The nanobody covered a patch of a ketosteroid isomerase homolog from Actinomycetes where helices and strands enclose an aromatic pocket, with loops and acidic side chains around its rim. All structures and binding outcomes described here came from computation, and none was measured.

Target sequence: MTPQQAADRLLAAFAAHDTAGYFACFAGDATFLFHTTPGLLRSRSDYEQLWYGWESDGFRVLSCTSSDQDMRVYGDTAIFTHSVRTIVFSDGAEQTLTERETIVFRHDGDQWLAVHEHLSGDPS

Starting nanobody, numbered sequentially rather than by an antibody scheme: QVQLVESGGGSVQAGGSLRLSCAASGNLRFIDMMGWFRQAPGKEREGVAALGIYDGATYYADSVKGRFTVSLDNAKNTVYLQMNSLKPEDTALYYCAAKLESRWGSPSPFGGMHYWGQGTQVTVSA

Co-folded model of the target and the binder:
């Protein structure tokens, strides 16, 4: 598996709202920094708890379009950056977000797992 | 994995007061908002009062402004609803609710509640 294939797998699972497939792309000790939450999520389990809670109120990812992708490989670490346009159903309505995202992958056996995601607002 | 347990309901005459409590337990780390809803027989559930955990902002339905106060005891993870000047139309089953932090913004203080208590009955007689 290449780092680009790992990124493609993660994005496809997210865009399809494939919850099991999406979280399988992350290491258990992955960390997440979202501009819309007040602090660092310190594990995949922390993010899963939020996600399952959102799902209980009807949350779904409806589409996700990635652009301006860049992949840089530094030994067993890869840094992926891109711009995303995401449409979700949440709180009874569709919402559109434009964001920039960094995902750090770590080589782990025959695969690359995401170990960190940083999400920020698009300055445009 | 959040449990919400309401208490403090009961019967009171019009003009009286009651204080509801909502004890929260479980993994509360990601709770963004807590609030109170009510449902009278034959009516839809409606938001009554809500409180932002991080900013302390409070929100009230127009029908209860000036009579009800929502507050939080962080040390006890307990949200209160002080109900003064009660009216027969306040008779309802009162629910505590909690909202998780959202990655996609949360446009309404009463929308998108992820956890609910079982409810406590408030009855106001004329």
């Amino acid at each position: 598996m290449t780092p680009q294939q790992a990124a493609d797998r993660l994005l496809a699972a997210f865009a399809a709202h494939d919850t099991a497939g999406y979280f399988a792309c992350f290491a258990g000790d992955a960390t997440f920094l979202f501009h819309t939450t007040p602090g660092l999520l310190r594990s995949r389990s922390d993010y899963e708890q939020l996600w399952y809670g959102w799902e209980s109120d009807g949350f779904r990812v409806l589409s996700c379009t990635s652009s301006d992708q860049d992949m840089r490989v530094y030994g067993d670490t890869a840094i992926f950056t891109h711009s995303v346009r995401t449409i979700v159903f949440s709180d009874g309505a569709e919402q559109t977000l434009t964001e920039r995202e960094t995902i750090v992958f770590r080589h782990d056996g025959d695969q690359w797992l995401a170990v960190h995601e940083h999400l920020s607002g698009d300055p445009s | 994995q959040v449990q919400l347990v309401e208490s403090g309901g009961g019967s009171v005459q019009a003009g009286g007061s009651l204080r509801l409590s909502c004890a929260a337990s479980g993994n509360l780390r990601f709770i963004d908002m807590m609030g109170w809803f009510r449902q009278a027989p034959g009516k839809e559930r409606e938001g009554v009062a809500a409180l932002g955990i991080y900013d302390g902002a409070t929100y009230y339905a127009d029908s209860v402004k000036g009579r009800f106060t929502v507050s939080l005891d962080n040390a006890k993870n307990t949200v209160y609803l002080q109900m003064n000047s009660l009216k027969p139309e306040d008779t309802a089953l009162y629910y505590c609710a909690a909202k998780l932090e959202s990655r996609w913004g949360s446009p309404s203080p009463f929308g998108g509640m992820h956890y609910w208590g079982q409810g406590t009955q408030v009855t106001v007689s004329a």

At the start, CDR3 reached into the pocket. Its Arg103 lay among the target's aromatic rings and paired with target Glu101 and Glu117, while its Trp104 rested against target Phe14, Trp54, Phe59, Val88 and Leu97. In CDR1, Arg29 and Phe30 met the helix carrying target Asp46 and Leu50.

The first variant, N27L/Y54F/L100K, was predicted to impair binding relative to the start. No reliable pose emerged. Binder Asn27 had hydrogen-bonded to target Gln49, Tyr54 had touched target Pro38, and Leu100 had covered target Leu50, Gly53 and Trp54. A charged lysine seemed ill suited to that nonpolar surface, though the lost asparagine bond may also have mattered.

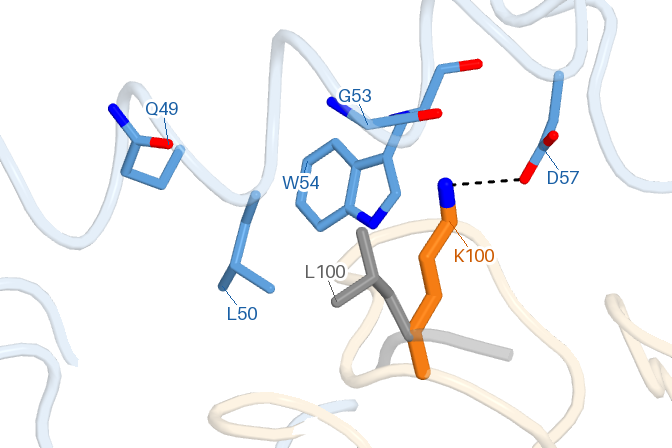
L100K near target Leu50, Gly53 and Trp54, with the old side chain in gray, the new one in orange and target residues in blue. The close-ups each come from a single predicted structure, whose polar contacts are dashed; only those that persist from model to model count as bonds in the text.

L100Q/G105D was expected to reduce affinity and also gave no dependable pose. Glutamine put a polar amide in place of the same leucine, while aspartate added charge and restricted the backbone where binder Gly105 had only grazed target Gln95. Either could have been responsible.

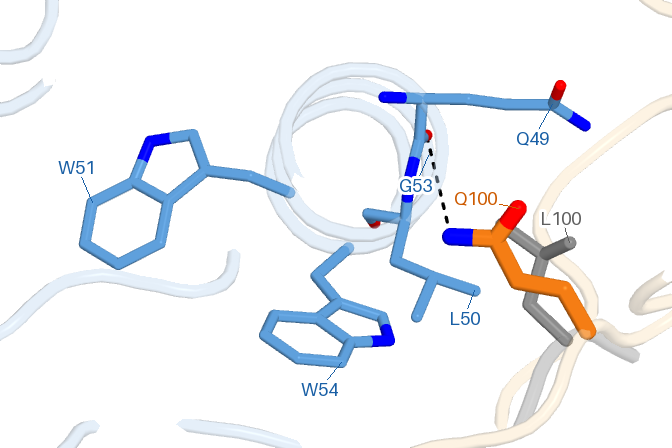
L100Q beside target Gln49, Leu50, Gly53 and Trp54.

With R29P/R103Y/P107D, the nanobody was less likely to bind, by the model, and could not be placed with confidence. Binder Pro107 had made no lasting contact, but Arg29 had formed a salt bridge with target Asp46, and Arg103 had joined the pocket glutamates and hydrogen-bonded to target Tyr47. Neither proline nor tyrosine could supply the missing positive charge.

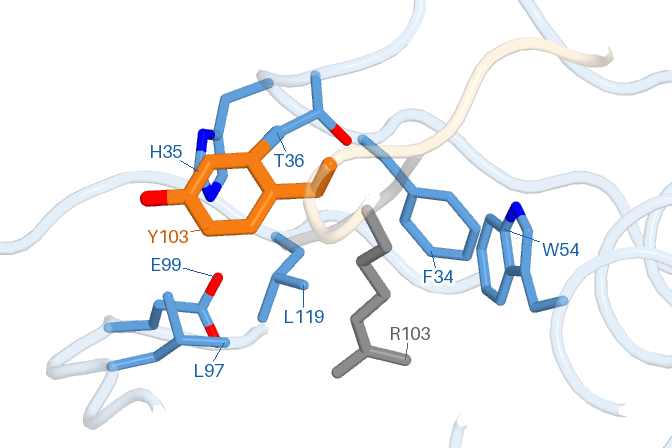
R103Y among target Phe34, Thr36, Trp54 and Leu119.

E101I/G111L was predicted to stabilize the complex, and it became the working design. Binder Ile101 kept the glutamate's contacts with target Thr37 and Pro38 and its backbone hydrogen bond to target Trp54, and it also reached target Leu50. A hydrocarbon side chain plausibly suited this nonpolar ledge better than a carboxylate. Binder Leu111, like the glycine before it, only brushed target Asp91.

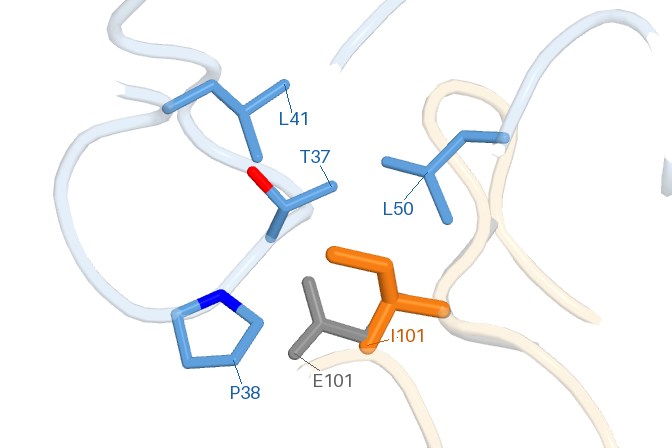
E101I with target Thr37, Pro38, Leu41 and Leu50.

Predicted binding was essentially unchanged by L111G/M113Y, which was not kept. Binder positions 111 and 113 stayed at the fringe of target Asp91 and Asp57, respectively. Since restoring the glycine had no apparent cost here, the preceding gain probably owed more to Ile101.

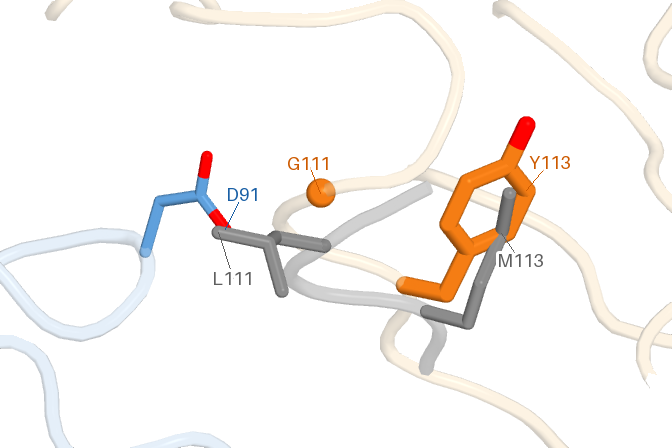
L111G/M113Y, with target Asp91 drawn.

F30W/I101E/S108D was expected to reduce affinity sharply, and no credible pose remained. It returned the carboxylate to the ledge and enlarged binder Phe30, which had fitted against target Leu41, Asp46 and Leu50. It also put an acid at binder position 108, close to target Asp91, so crowding and repulsion may both have contributed.

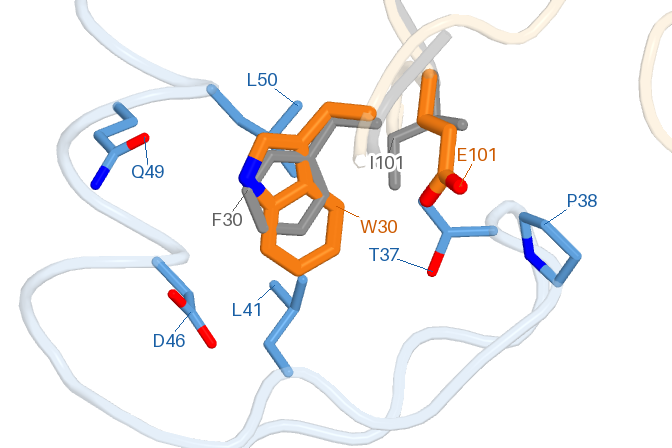
I101E and F30W near target Thr37, Pro38, Leu41, Asp46 and Leu50.

The model made L100Y/S106A far less likely to bind, again without a settled pose. Tyrosine may have been too bulky for the leucine's seat on the target helix, and alanine removed a hydrogen bond that binder Ser106 made to target Asp91 in the working design.

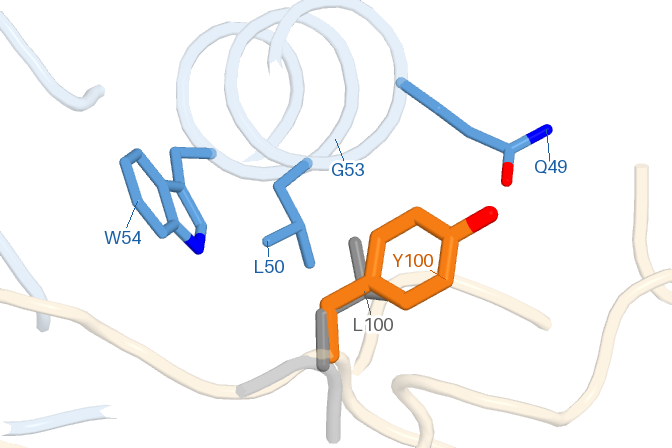
L100Y against target Leu50, Gly53 and Trp54.

W104F/G112S was predicted to improve binding and was carried forward. The smaller ring of binder Phe104 retained the tryptophan's partners, target Phe14, Trp51, Trp54, Phe59, Val88 and Leu97. Where glycine had made only glancing contact, binder Ser112 hydrogen-bonded to target Asp57 and Asp91, and neighboring Leu111 settled against Asp91. The new polar bonds offered the more visible explanation, but the two changes were not tested separately.

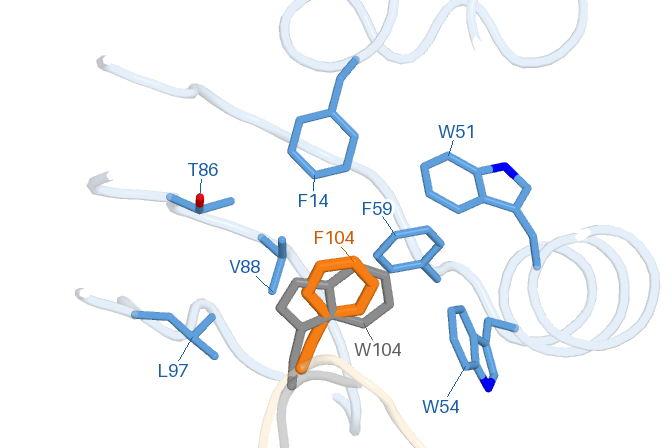
W104F surrounded by target Phe14, Trp51, Trp54, Phe59, Val88 and Leu97.

S102K/G105A was predicted to destabilize the complex severely. Binder Lys102 kept the serine's backbone bond to target Thr36 and added contact with target Trp54, a hydrogen bond to Ser90 and a salt bridge to Asp91, while Ala105 remained peripheral. However, binder Phe104 lost target Phe14, and binder Ser108 and Ser112 each lost an interaction with Asp91. The long lysine may have displaced the loop, although the contacts did not fully explain so large a drop.

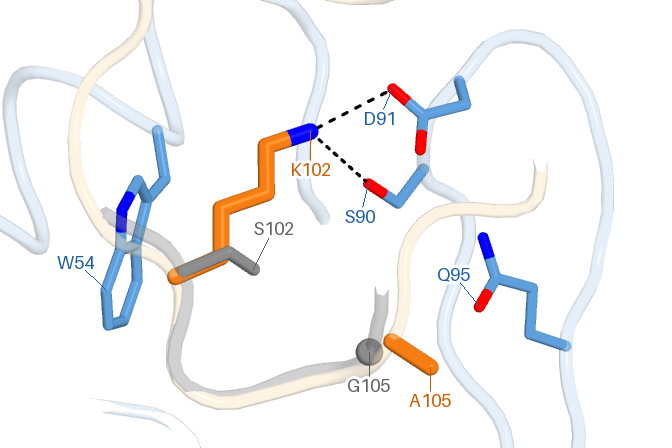
S102K/G105A beside target Trp54, Ser90, Asp91 and Gln95.

Affinity was expected to fall steeply with R29K/L100Y/R103K, for which the model found no trustworthy pose. Both lysines preserved charge, but binder Arg103 had been hydrogen-bonding to target Tyr22 and Tyr47 while pairing with Glu117, a network that lysine's single amino group would struggle to reproduce. Tyr100, already present in another unfavorable variant, complicated that reading.

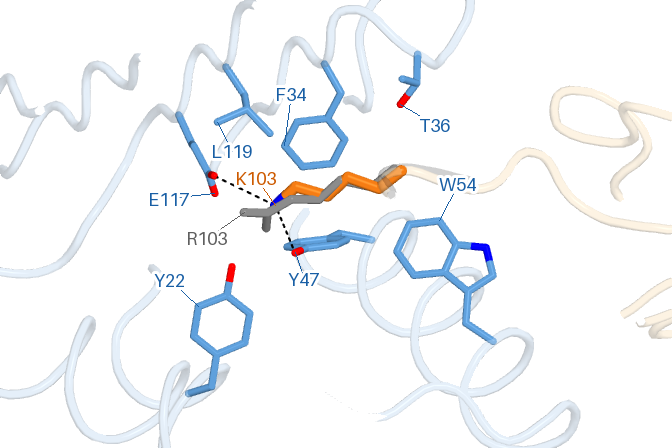
R103K among target Tyr22, Phe34, Tyr47, Trp54 and Glu117.

N27H/P107Y/S108R left predicted affinity about where it was, and the working design stood. Binder Arg108 formed a salt bridge with target Asp91, where serine had bonded through its backbone. His27 stayed marginal to target Gln49, and Tyr107 found no stable partner. An extra ion pair on the rim evidently did not guarantee a gain.

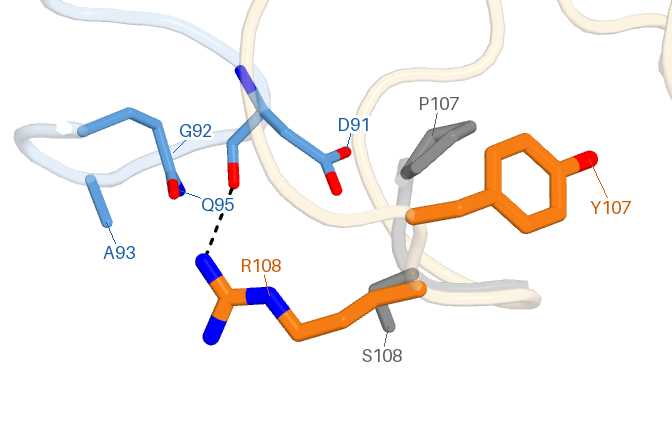
S108R and P107Y near target Asp91, Gly92, Ala93 and Gln95.

G105P/P107R was expected to enhance affinity greatly and became the working design. Both positions had previously only skimmed the target. Now binder Pro105 lay on target Leu97 and made a backbone hydrogen bond to Gln95, while binder Arg107 ran along target Asp91, Ala93 and Gln95, with hydrogen bonds involving both its own backbone and that of Asp91. Moving the proline may have fixed the loop in a shape that matched this edge. In the pocket, binder Arg103 traded contact with target Leu119 for Tyr47, and binder Phe104 lost target Phe14, so that contact appeared dispensable.

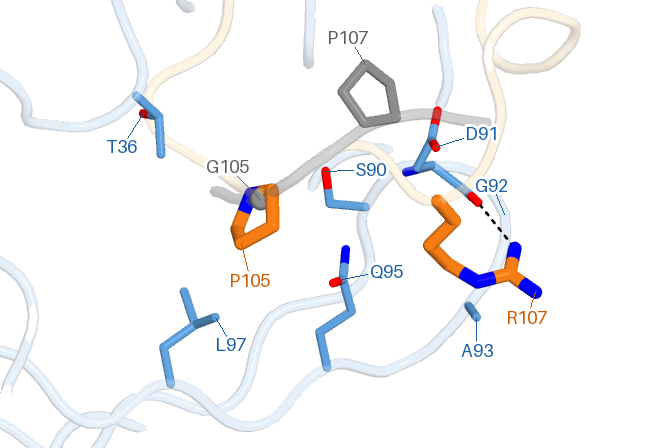
P107R and G105P along target Asp91, Ala93, Gln95 and Leu97.

F30R/S106I was predicted to impair binding badly. Binder Arg30 gained a salt bridge to target Asp46, but Arg29 lost its own, and the phenylalanine's contact with target Leu41 disappeared. Binder Ile106 engaged target Gln95, while the backbone bonds from Pro105 to Gln95 and from Arg107 to Asp91 were lost. Each new residue seemed to take a neighbor's partner.

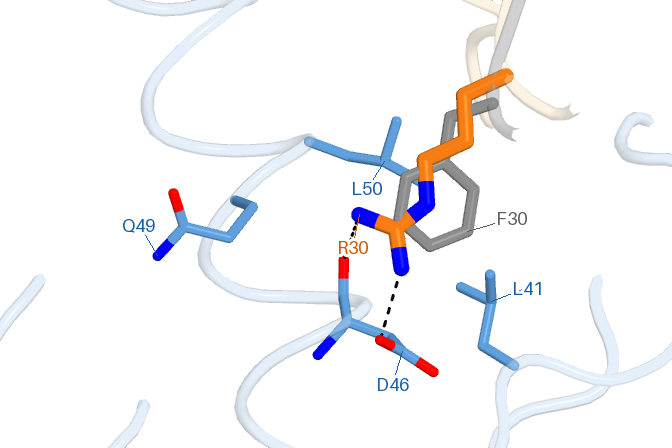
F30R with target Leu41, Asp46, Gln49 and Leu50.

S106R/H114Q made no appreciable difference to predicted binding and was set aside. Binder Arg106 formed a salt bridge to target Asp91, which serine had hardly reached. Gln114 rested on target Gly53, where histidine had loosely bordered the helix from Gly53 to Asp57. The changes could have been individually neutral or could have offset each other.

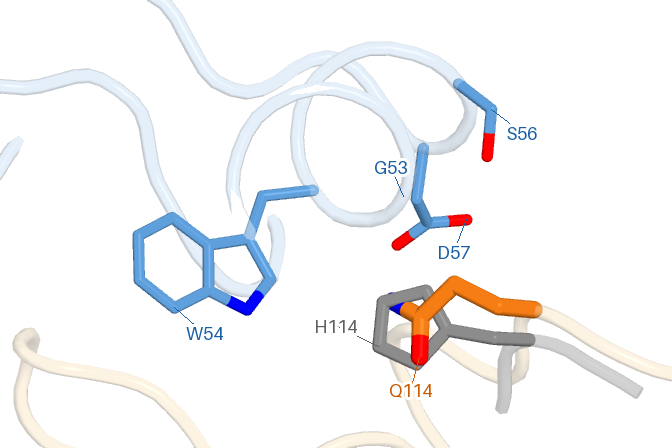
H114Q beside target Gly53, Trp54, Ser56 and Asp57.

S102T/S112T was much less likely to bind, by the model. Binder Thr102 kept the serine's contacts with target Thr36 and Trp54. Thr112 still bonded to target Asp91 but only touched Asp57, losing that hydrogen bond, and binder Arg103 exchanged packing on target Tyr47 for contacts with target Leu119 and Glu101. The added methyl groups may have strained the loop, but these modest shifts did not account well for the penalty.

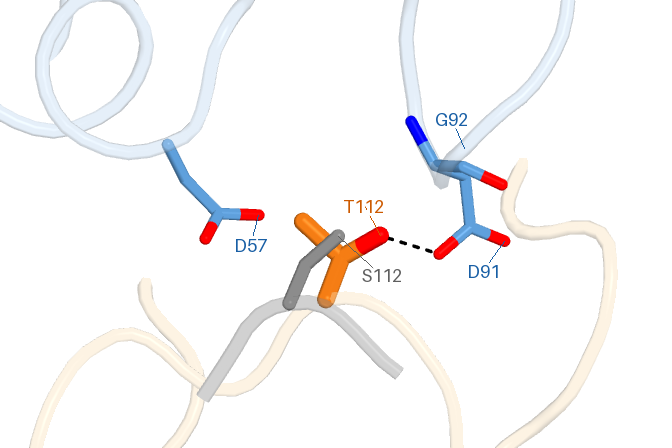
S112T near target Asp57, Asp91 and Gly92.

M34F/K99R/S106R was predicted to stabilize the complex and was adopted. Binder Arg106 again paired with target Asp91, while position 99 gave up the salt bridge its lysine had made there. Binder His114 now lay against target Gly53 and Asp57 and hydrogen-bonded to Asp57, as Ser112 released it. Neither Phe34 nor Arg99 of the binder held a steady target contact, so any benefit from them was presumably indirect. Because S106R had also appeared in a neutral variant, it could not be credited alone.

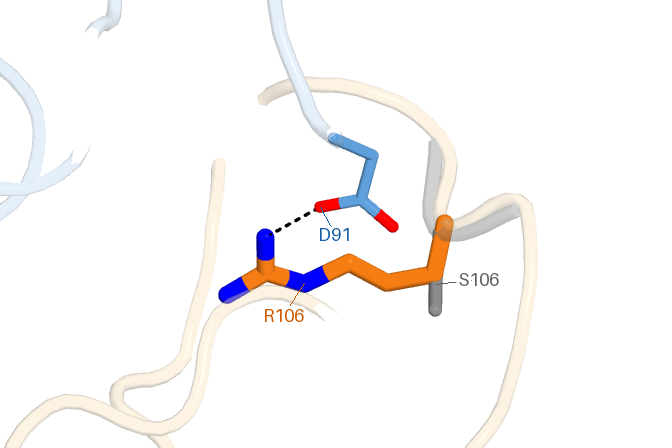
S106R with target Asp91.

R103L/R106L was expected to reduce affinity drastically and left no convincing pose. Leucine at binder position 103 could offer nonpolar contact to the pocket's rings, but no bonds to the target's tyrosine hydroxyls or Glu117. At position 106 it removed the salt bridge to target Asp91. Earlier designs had held their pose without Arg106, which made the pocket arginine the likelier cause.

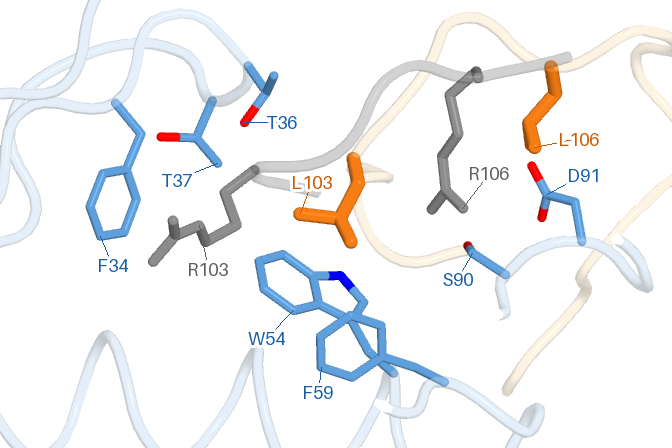
R103L/R106L near target Phe34, Thr36, Trp54 and Asp91.

The best design overall combined M34F/K99R/E101I/W104F/G105P/S106R/P107R/G111L/G112S. It was predicted to bind far better than the starting nanobody, with a confidently modelled interface.

Final sequence: QVQLVESGGGSVQAGGSLRLSCAASGNLRFIDMFGWFRQAPGKEREGVAALGIYDGATYYADSVKGRFTVSLDNAKNTVYLQMNSLKPEDTALYYCAARLISRFPRRSPFLSMHYWGQGTQVTVSA

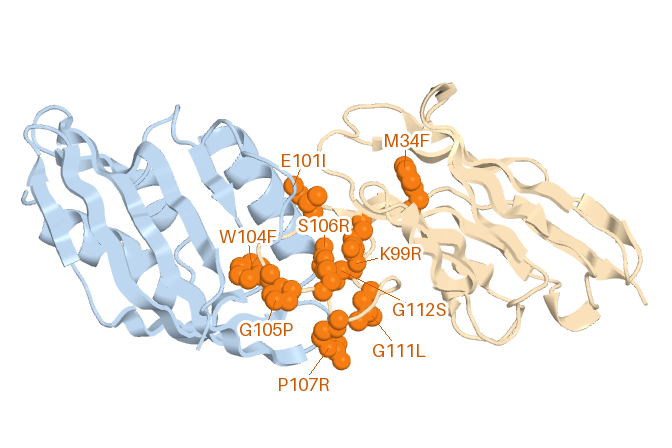
The final complex, with the target in pale blue, the binder in pale orange and side chains that differ from the start as orange spheres.

For this target, the predictions favored a CDR3 anchored by arginine at 103, lying among the pocket's rings and bonding to target Tyr22, Tyr47 and Glu117, next to an aromatic residue at 104, where phenylalanine sufficed. The nonpolar surface around target Leu50 was best matched by binder Phe30, Leu100 and Ile101, with Arg29 pairing with target Asp46. Along the rim from target Asp91 to Leu97, they favored binder Pro105 and Arg107 together, accompanied by Arg106, with small serines at 102 and 112 and His114 facing target Asp57.

The predictions disfavored variants that replaced binder Arg103, put polar or bulky residues at 100 or 30, enlarged Ser102 or Ser112, or added acids to CDR3 near the target's acidic rim. Those changes all came in combination, so each warning is an inference. New salt bridges were no assurance of better predicted binding, particularly when neighboring residues lost their contacts.